Substitutions in an antibody Fv designed against a flavin reductase domain protein

The target was an FMN-binding flavin reductase domain protein from Pseudomonadota. The site addressed by the antibody Fv spanned strands, loops and helical segments, and mixed aromatic and aliphatic side chains with glutamates and arginines. None of these antibodies was made or assayed, so all structures and outcomes are predictions.

Target sequence: MSQDTQPTSAIDDFKHAMRRLTATVSLVTTIEGENRYGMVATAVCSLGVAPPSLLISVAHTASLHDPLMRSRRFGVNMLSTEQSFLVGPFSGMVKGKERFAFGEWIRSCHGLPRLLGAQASVFCDVAQTFEHSGHTVVIGTVIETIYQDAIRPLLYENGRFVRSEVLESAPIANR

Starting design: VH: QVQLVQSGAEVKKPGASVKVSCKASGYTFIDYSMHWVRQAPGQGLEWMGYIDPLSGDTKYNEKFRGKATMTSDTSASTAYMELSSLRSDDTAVYYCARRNPFEAGFPYWGQGTTVTVSS VL: DIVMTQSPSTLSASVGDRVTITCKASQDISDALAWYQQKPGKAPKLLISDASELKSGVPSRFSGSGSGTEFTLTISSLQPDDFATYFCQQINNLPWTFGQGTKLEIK

Structure prediction before any mutation:
Amino acid sequence: MSQDTQPTSAIDDFKHAMRRLTATVSLVTTIEGENRYGMVATAVCSLGVAPPSLLISVAHTASLHDPLMRSRRFGVNMLSTEQSFLVGPFSGMVKGKERFAFGEWIRSCHGLPRLLGAQASVFCDVAQTFEHSGHTVVIGTVIETIYQDAIRPLLYENGRFVRSEVLESAPIANR
Amino acid sequence: QVQLVQSGAEVKKPGASVKVSCKASGYTFIDYSMHWVRQAPGQGLEWMGYIDPLSGDTKYNEKFRGKATMTSDTSASTAYMELSSLRSDDTAVYYCARRNPFEAGFPYWGQGTTVTVSS
Amino acid sequence: DIVMTQSPSTLSASVGDRVTITCKASQDISDALAWYQQKPGKAPKLLISDASELKSGVPSRFSGSGSGTEFTLTISSLQPDDFATYFCQQINNLPWTFGQGTKLEIK
């Protein structure tokens, strides 16, 4: 009743706050048998370096979820600014294996899909998983890392794709 | 059957440009990137770059940036590579090639287009 | 750029011989390596993908092995049709690079 008349909710306020949290756009991948899976992800976080580890968040409804839980291995392919065209196919515009027709793919350790031209690709064994509110947080221990020297990440900010810019030192006269 | 059929041989003078075509058949053209590979006379193979025909996105080997421009026409299932400001050391055979995702190498090649730049 | 170095540059052999061609990568490329055969005036023909996966229609006398930085192509019993130039290619890192080639000649 009162919620039908409220202009905003805790959910709406949170969504607005998250639009300000700039994130690297990645493709998370896994393989089970001969089947390959991939999804867009922005919930990727470095965890530690001894051992090198990261975490991701995967919705239970994602087609990748159950195969990842069974295979216990995944890749994180951080997109470059040139690769924004992959977001649509991997966020639901293309289903199943046909999404891998977009972009150049090779395989890495254990047959994990690796995106060629990605800023970096990080491949993990699943170390731990935690469930919360229809999502699984997956902690991965890194088993292989590949990266480009040039840094041109695809970023997501305020509902838009953006690029990074190095902050320049202001000249003394320009202050 | 996947087939890649390239345009015929070209003889050009230094400073000119040339546009090589590669017509694809036997598969859905927009589902695969088209790659270009160069081979100078008596020399090895050099990967030049690729175009994704669906998006028009390209990736160039830095050696050929500014020299080569890759485009495609999805309605004609044809990829193009234009070489600008030709010099004698651009004399080579130019191949288009397609790979299968997740496999190393190119199982499909065009017959090659010989470009000769004579001063 | 990853440099691919083949050895030998030229190999003389007789029909029936077992021949081995090596390819060395300047850095670890896992198994992201292909082998090609090329005859004069023709496009390269893919023989082996992913270091060891024999392509359909390629005779079983061809085999590949290796991972990391060192790879070999072996022809177990050389046939007249096998005299050609052979190239390796890495696809681990852009730009993709080829070895300089190994010319296999009749002794």
């Amino acid at each position: 009743m009162s919620q039908d008349t409220q202009p905003t909710s805790a959910i709406d306020d949170f969504k607005h706050a998250m639009r300000r949290l700039t994130a690297t756009v990645s493709l998370v991948t896994t393989i089970e048998g001969e089947n390959r899976y991939g999804m867009v992800a922005t919930a990727v976080c470095s965890l530690g370096v001894a051992p090198p580890s990261l975490l991701i968040s995967v919705a239970h409804t994602a087609s990748l979820h159950d195969p990842l839980m069974r295979s216990r291995r995944f890749g994180v392919n951080m997109l470059s600014t040139e690769q924004s065209f992959l977001v649509g196919p991997f966020s639901g515009m293309v289903k199943g294996k046909e999404r891998f027709a977009f972009g150049e793919w090779i395989r890495s350790c254990h047959g994990l899909p690796r995106l060629l031209g990605a800023q970096a690709s990080v491949f993990c064994d699943v170390a731990q998983t935690f469930e919360h509110s229809g999502h699984t947080v997956v902690i991965g221990t890194v088993i292989e890392t590949i990266y480009q020297d040039a840094i041109r990440p695809l970023l997501y900010e305020n509902g838009r794709f953006v690029r990074s810019e190095v902050l320049e030192s202001a000249p003394i006269a320009n202050r | 059957q996947v087939q890649l059929v390239q345009s015929g041989a070209e003889v050009k003078k230094p400073g000119a440009s040339v546009k090589v075509s590669c017509k694809a058949s036997g598969y859905t053209f927009i589902d695969y990137s088209m790659h270009w590979v160069r081979q100078a006379p008596g020399q090895g193979l050099e990967w030049m770059g690729y175009i994704d025909p669906l998006s028009g996105d390209t990736k160039y080997n830095e050696k050929f940036r500014g020299k080569a421009t890759m485009t495609s026409d999805t309605s004609a299932s044809t990829a193009y590579m234009e070489l600008s400001s030709l010099r004698s050391d651009d004399t080579a055979v130019y191949y288009c090639a397609r790979r299968n995702p997740f496999e190393a190498g190119f199982p499909y090649w065009g017959q090659g287009t010989t470009v000769t730049v004579s001063s | 750029d990853i440099v691919m170095t083949q050895s030998p540059s030229t190999l003389s052999a007789s029909v029936g011989d077992r021949v081995t061609i090596t390819c060395k990568a300047s850095q670890d490329i896992s198994d992201a390596l292909a082998w090609y055969q090329q005859k004069p005036g023709k496009a390269p023909k893919l023989l082996i993908s992913d270091a060891s996966e024999l392509k359909s229609g390629v005779p079983s006398r061809f085999s590949g092995s290796g991972s990391g930085t060192e790879f070999t192509l072996t022809i177990s019993s050389l046939q007249p049709d096998d005299f050609a130039t052979y190239f390796c290619q890495q696809i681990n890192n852009l730009p993709w690079t080829f070895g300089q080639g190994t010319k296999l000649e009749i002794k």

Residues were numbered sequentially along each chain, and those labelled heavy-chain or light-chain belong to the antibody. In the starting model, heavy-chain F102 lay among a cluster of target side chains around W105, while heavy-chain H35 and R99 engaged target E104. The light chain covered target I106, R107, R114 and L116. Each design was built on the running best, initially this starting design, and compared with it.

The first design carried light-chain A32H in CDR-L1, where the alanine had no consistent contact with the target. The modelled interface improved, and this design became the running best. The histidine lay against target I106 and R107 and formed a hydrogen bond to the R107 backbone, although heavy-chain S33 and light-chain D50 lost some packing. The larger, polar ring probably bridged a gap that a methyl group could not span.

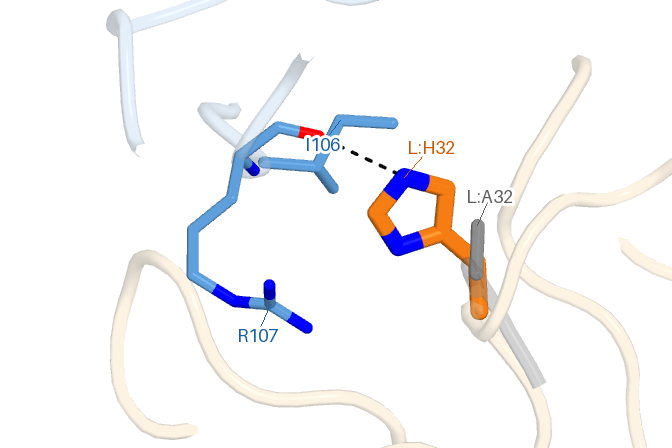
Light-chain A32H beside target I106 and R107, with the old side chain in gray, the new one in orange and target residues in blue. In every panel, a dashed line is a polar contact in that particular model; a bond that most other predictions lack is treated as absent in the text.

Heavy-chain Y50D replaced a CDR-H2 tyrosine that rested against target E104. The design scored far below the running best and was set aside. No reliable pose was obtained, so new contacts could not be assigned. One plausible cause was repulsion from placing a carboxylate near the target glutamate.

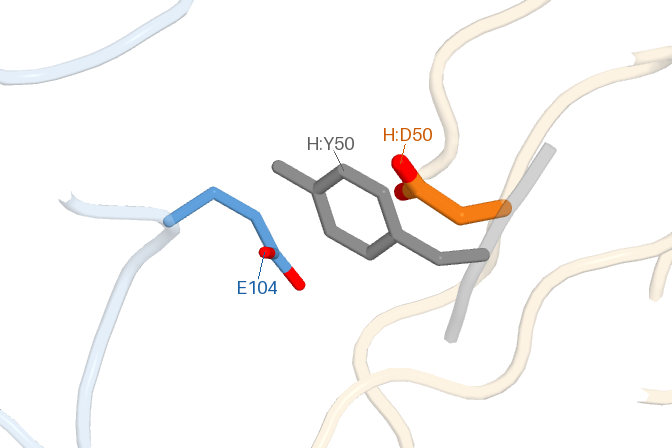
Heavy-chain Y50D with target E104.

Heavy-chain I30D and F102W were introduced together. I30, in CDR-H1, made no persistent target contact. F102, in CDR-H3, touched target R36, F100, W105, I106, R107 and P113, and its backbone formed hydrogen bonds with W105 and R107. The pair ranked about level with the running best and was not kept. The aspartate made no stable contact either, while the tryptophan preserved the phenylalanine's contacts except those with R107. The site thus appeared to accommodate a larger aromatic ring without evident benefit.

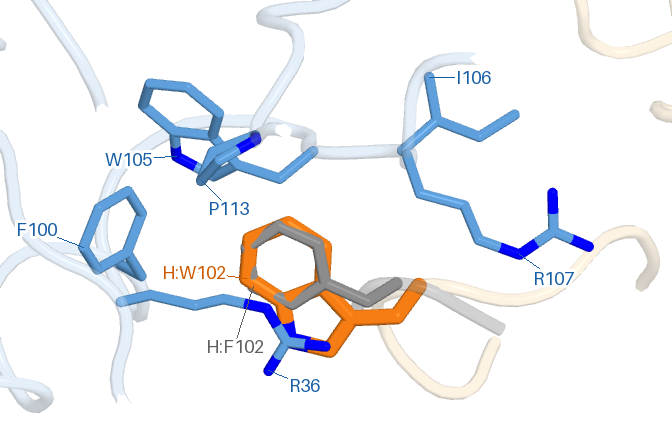
Heavy-chain F102W among target R36, F100, W105, I106, R107 and P113.

In CDR-H1, heavy-chain D31P replaced an aspartate that only grazed target A101. This design ranked better, and the substitution was carried forward. The proline packed against target A101 and F102, and heavy-chain Y32 and P101 gained contacts with target A101 and F100, respectively. Some contacts elsewhere dropped out, including the salt bridge from heavy-chain K59 to target E82. A nonpolar side chain probably suited this hydrophobic patch better than a charged one.

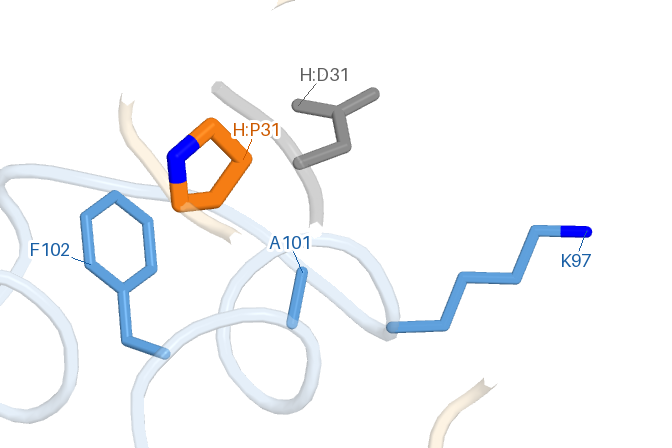
Heavy-chain D31P near target K97, A101 and F102.

Heavy-chain D57T changed a CDR-H2 aspartate that was by then in only marginal contact with target E82 and F85. The design scored above the running best and replaced it. The threonine settled against F85. It probably offered the aromatic ring a more suitable surface while removing a negative charge from the vicinity of E82.

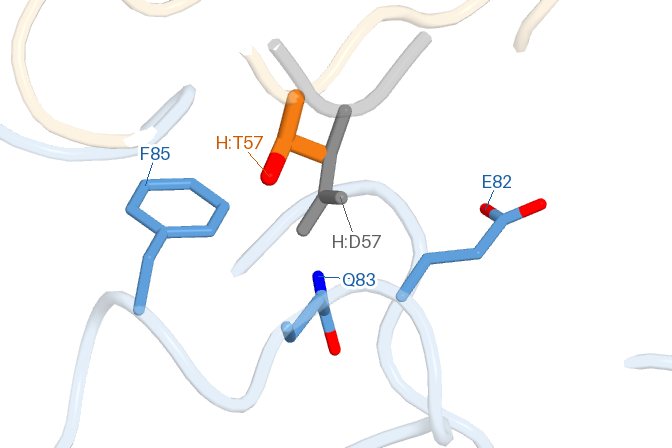
Heavy-chain D57T with target E82, Q83 and F85.

Heavy-chain T57S then removed a methyl group from the threonine that lay against target F85. The ranking was essentially unchanged, and threonine was retained. Serine also contacted F85, and heavy-chain H35 gained packing with target E104. This suggested that the earlier gain owed more to replacing the aspartate with a small neutral residue than to the methyl group.

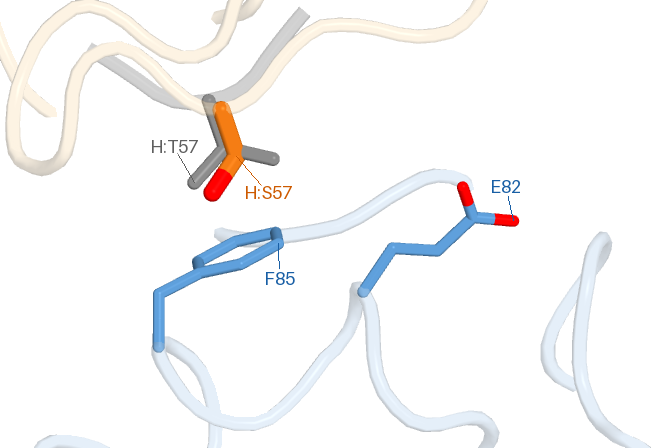
Heavy-chain T57S beside target E82 and F85.

The next design combined heavy-chain F102N with light-chain D50E. The phenylalanine sat among target R36, F100, W105, I106 and P113, with a backbone hydrogen bond to W105, and the CDR-L2 aspartate formed a salt bridge with target R107. The modelled interface deteriorated sharply, and neither substitution was kept. The asparagine touched only R36, to which it formed a hydrogen bond, whereas the glutamate kept the salt bridge and added packing against R107. Loss of the aromatic contacts and the backbone bond was the likelier cause, although the two substitutions were not examined separately.

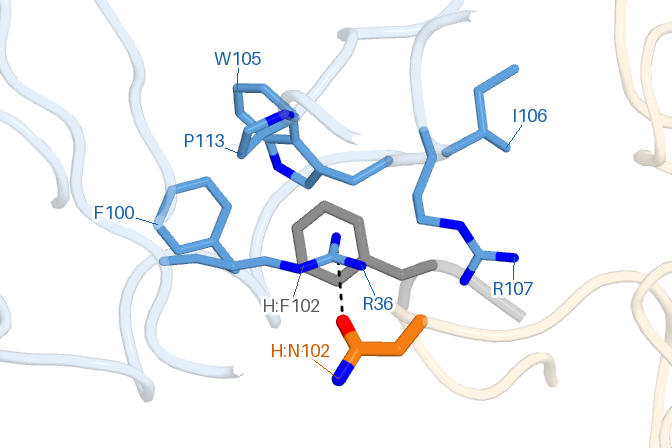
Heavy-chain F102N among target R36, F100, W105, I106, R107 and P113.

Heavy-chain F102L, made alone, put an aliphatic side chain in place of the same ring within the cluster around target W105. It ranked worse, so phenylalanine stayed. Leucine maintained the backbone hydrogen bond and the contacts with target R36, W105, I106 and P113, but did not reach F100. Hydrophobic character alone seemed insufficient without the reach and flat face of a ring.

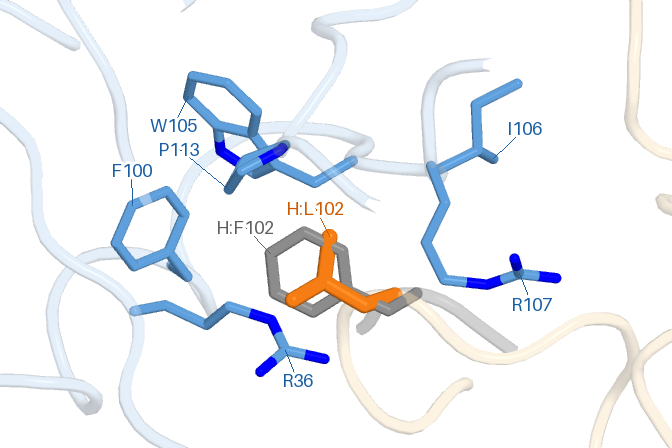
Heavy-chain F102L with target R36, F100, W105, I106, R107 and P113.

Heavy-chain Y50P and D52Q were made together in CDR-H2, where the tyrosine contacted target E104 and the aspartate contacted target F85. The modelled interface improved, and both entered the running best. The proline had no regular target contact, and the glutamine remained against F85. Light-chain W96 gained packing with target E104, while heavy-chain S33 lost its hydrogen bond to that residue. Removing another negative charge near F85 may have helped, as may the rearrangement around E104, but neither substitution could be credited alone. The tyrosine was dispensable in this setting, which suggested that Y50D had suffered from the added aspartate more than from the missing ring.

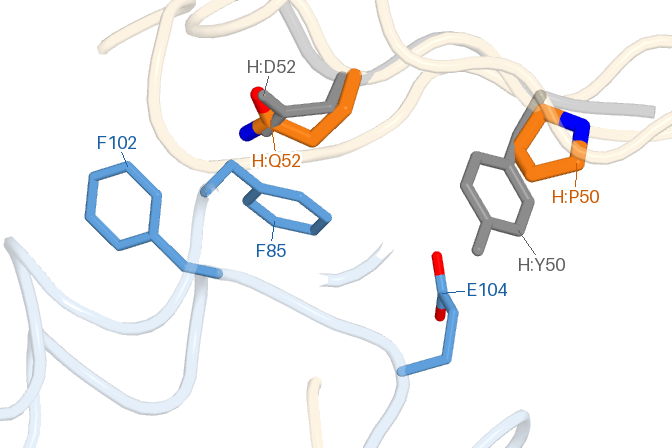
Heavy-chain D52Q and Y50P with target F85, F102 and E104.

Light-chain N92Y, in CDR-L3, replaced an asparagine that formed hydrogen bonds to target R114 through both its backbone and its side chain. The design scored about the same as the running best and was not adopted. Tyrosine kept only the backbone bond, but neighbouring light-chain N93 gained a hydrogen bond to R114, which may have compensated. The salt bridge between heavy-chain K59 and target E82, present again in the running best, was lost.

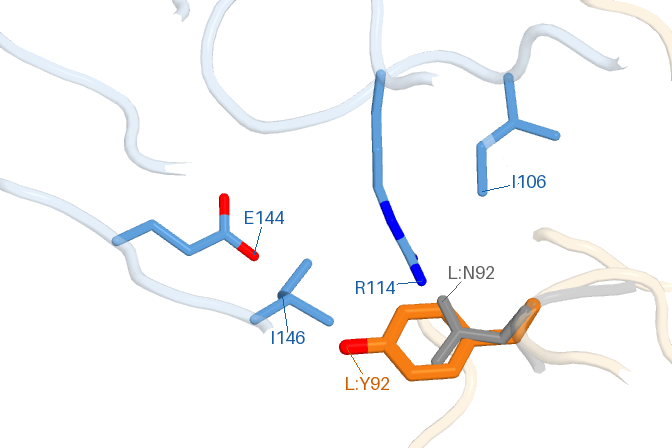
Light-chain N92Y near target I106, R114, E144 and I146.

Heavy-chain T57S appeared again, now paired with light-chain L94Y. At this stage the threonine touched target E82 and F85, and the CDR-L3 leucine touched target L116. The ranking held steady, and the running best was left as it was. The serine stayed against F85 and formed a hydrogen bond to the E82 backbone, while the tyrosine covered target L116 and G117. These added contacts brought no apparent net advantage.

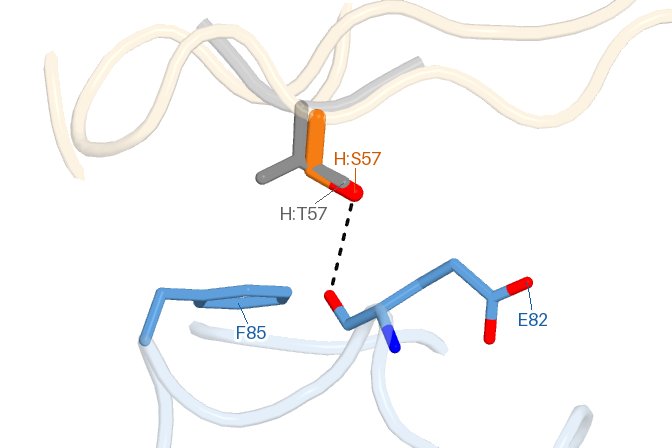
Heavy-chain T57S with target E82 and F85.

Heavy-chain F102Y added a hydroxyl to the ring lodged among target R36, F100, W105, I106, R107 and P113. This design scored below the running best and was dropped. The tyrosine kept the backbone bond to W105 and gained a hydrogen bond to R36, but lost contact with F100 and R107. Accommodating the hydroxyl may have displaced the ring. Contact with target F100 tracked the outcomes at this position: phenylalanine and tryptophan made it, whereas asparagine, leucine and tyrosine did not.

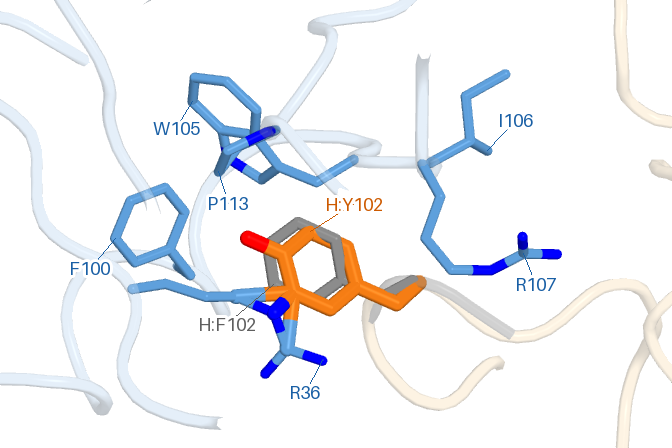
Heavy-chain F102Y among target R36, F100, W105, I106, R107 and P113.

Heavy-chain I30Y replaced an isoleucine that lightly brushed target F102. The modelled interface neither improved nor deteriorated appreciably, and isoleucine was retained. The tyrosine did pack against target F102. Together with the unchanged ranking of the design containing I30D, this suggested a peripheral position with little influence.

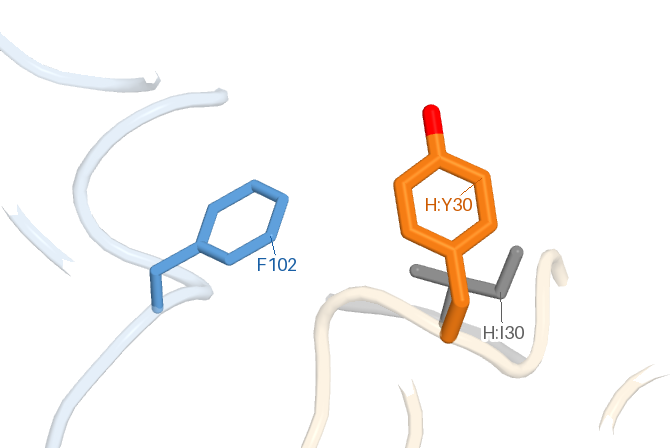
Heavy-chain I30Y beside target F102.

Heavy-chain P31W exchanged the proline resting on target A101 and F102 for a much larger residue. It ranked on a par with the running best and was not carried forward. Tryptophan kept the contact with target F102 and traded A101 for E98. Since two such different rings performed alike, the earlier gain from D31P probably reflected nonpolar contact or removal of charge more than the rigidity of proline.

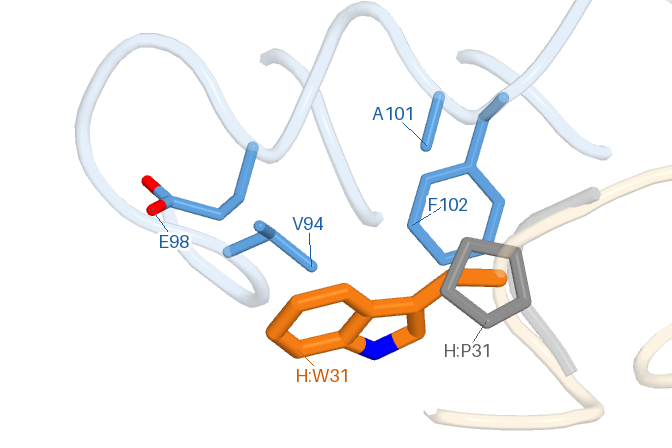
Heavy-chain P31W near target V94, E98, A101 and F102.

The best design overall carried light-chain A32H and heavy-chain D31P, Y50P, D52Q and D57T. It ranked far better than the starting design, and its interface was predicted with confidence.

Final design: VH: QVQLVQSGAEVKKPGASVKVSCKASGYTFIPYSMHWVRQAPGQGLEWMGPIQPLSGTTKYNEKFRGKATMTSDTSASTAYMELSSLRSDDTAVYYCARRNPFEAGFPYWGQGTTVTVSS VL: DIVMTQSPSTLSASVGDRVTITCKASQDISDHLAWYQQKPGKAPKLLISDASELKSGVPSRFSGSGSGTEFTLTISSLQPDDFATYFCQQINNLPWTFGQGTKLEIK

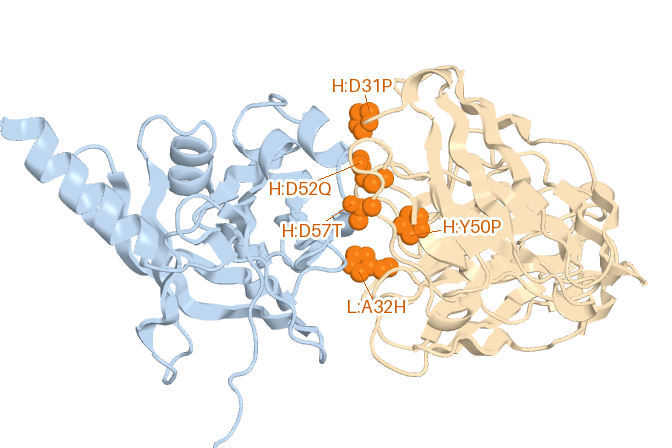
The final complex, with the target in pale blue, the antibody in pale orange and side chains that differ from the starting design as orange spheres.

Taken together, the predictions favored a hydrophobic aromatic residue at heavy-chain 102 that reached target F100 while pairing its backbone with target W105. Phenylalanine served, and tryptophan appeared tolerated. They also favored histidine at light-chain 32 against target I106 and R107, a nonpolar ring at heavy-chain 31 against target F102, and a small neutral residue at heavy-chain 57 against target F85. Proline and glutamine at heavy-chain 50 and 52 were supported only as a pair. Heavy-chain H35 and R99 provided polar partners for target E104, and light-chain D31 and D50 did so for target R107, although their individual contributions were not isolated.

The predictions disfavored aspartate at heavy-chain 31, 50 and 57, near the target's nonpolar and acidic surfaces, and smaller or hydroxyl-bearing replacements for heavy-chain F102. Larger aromatic side chains at heavy-chain 30 or light-chain 92 and 94 offered no predicted advantage in the designs examined.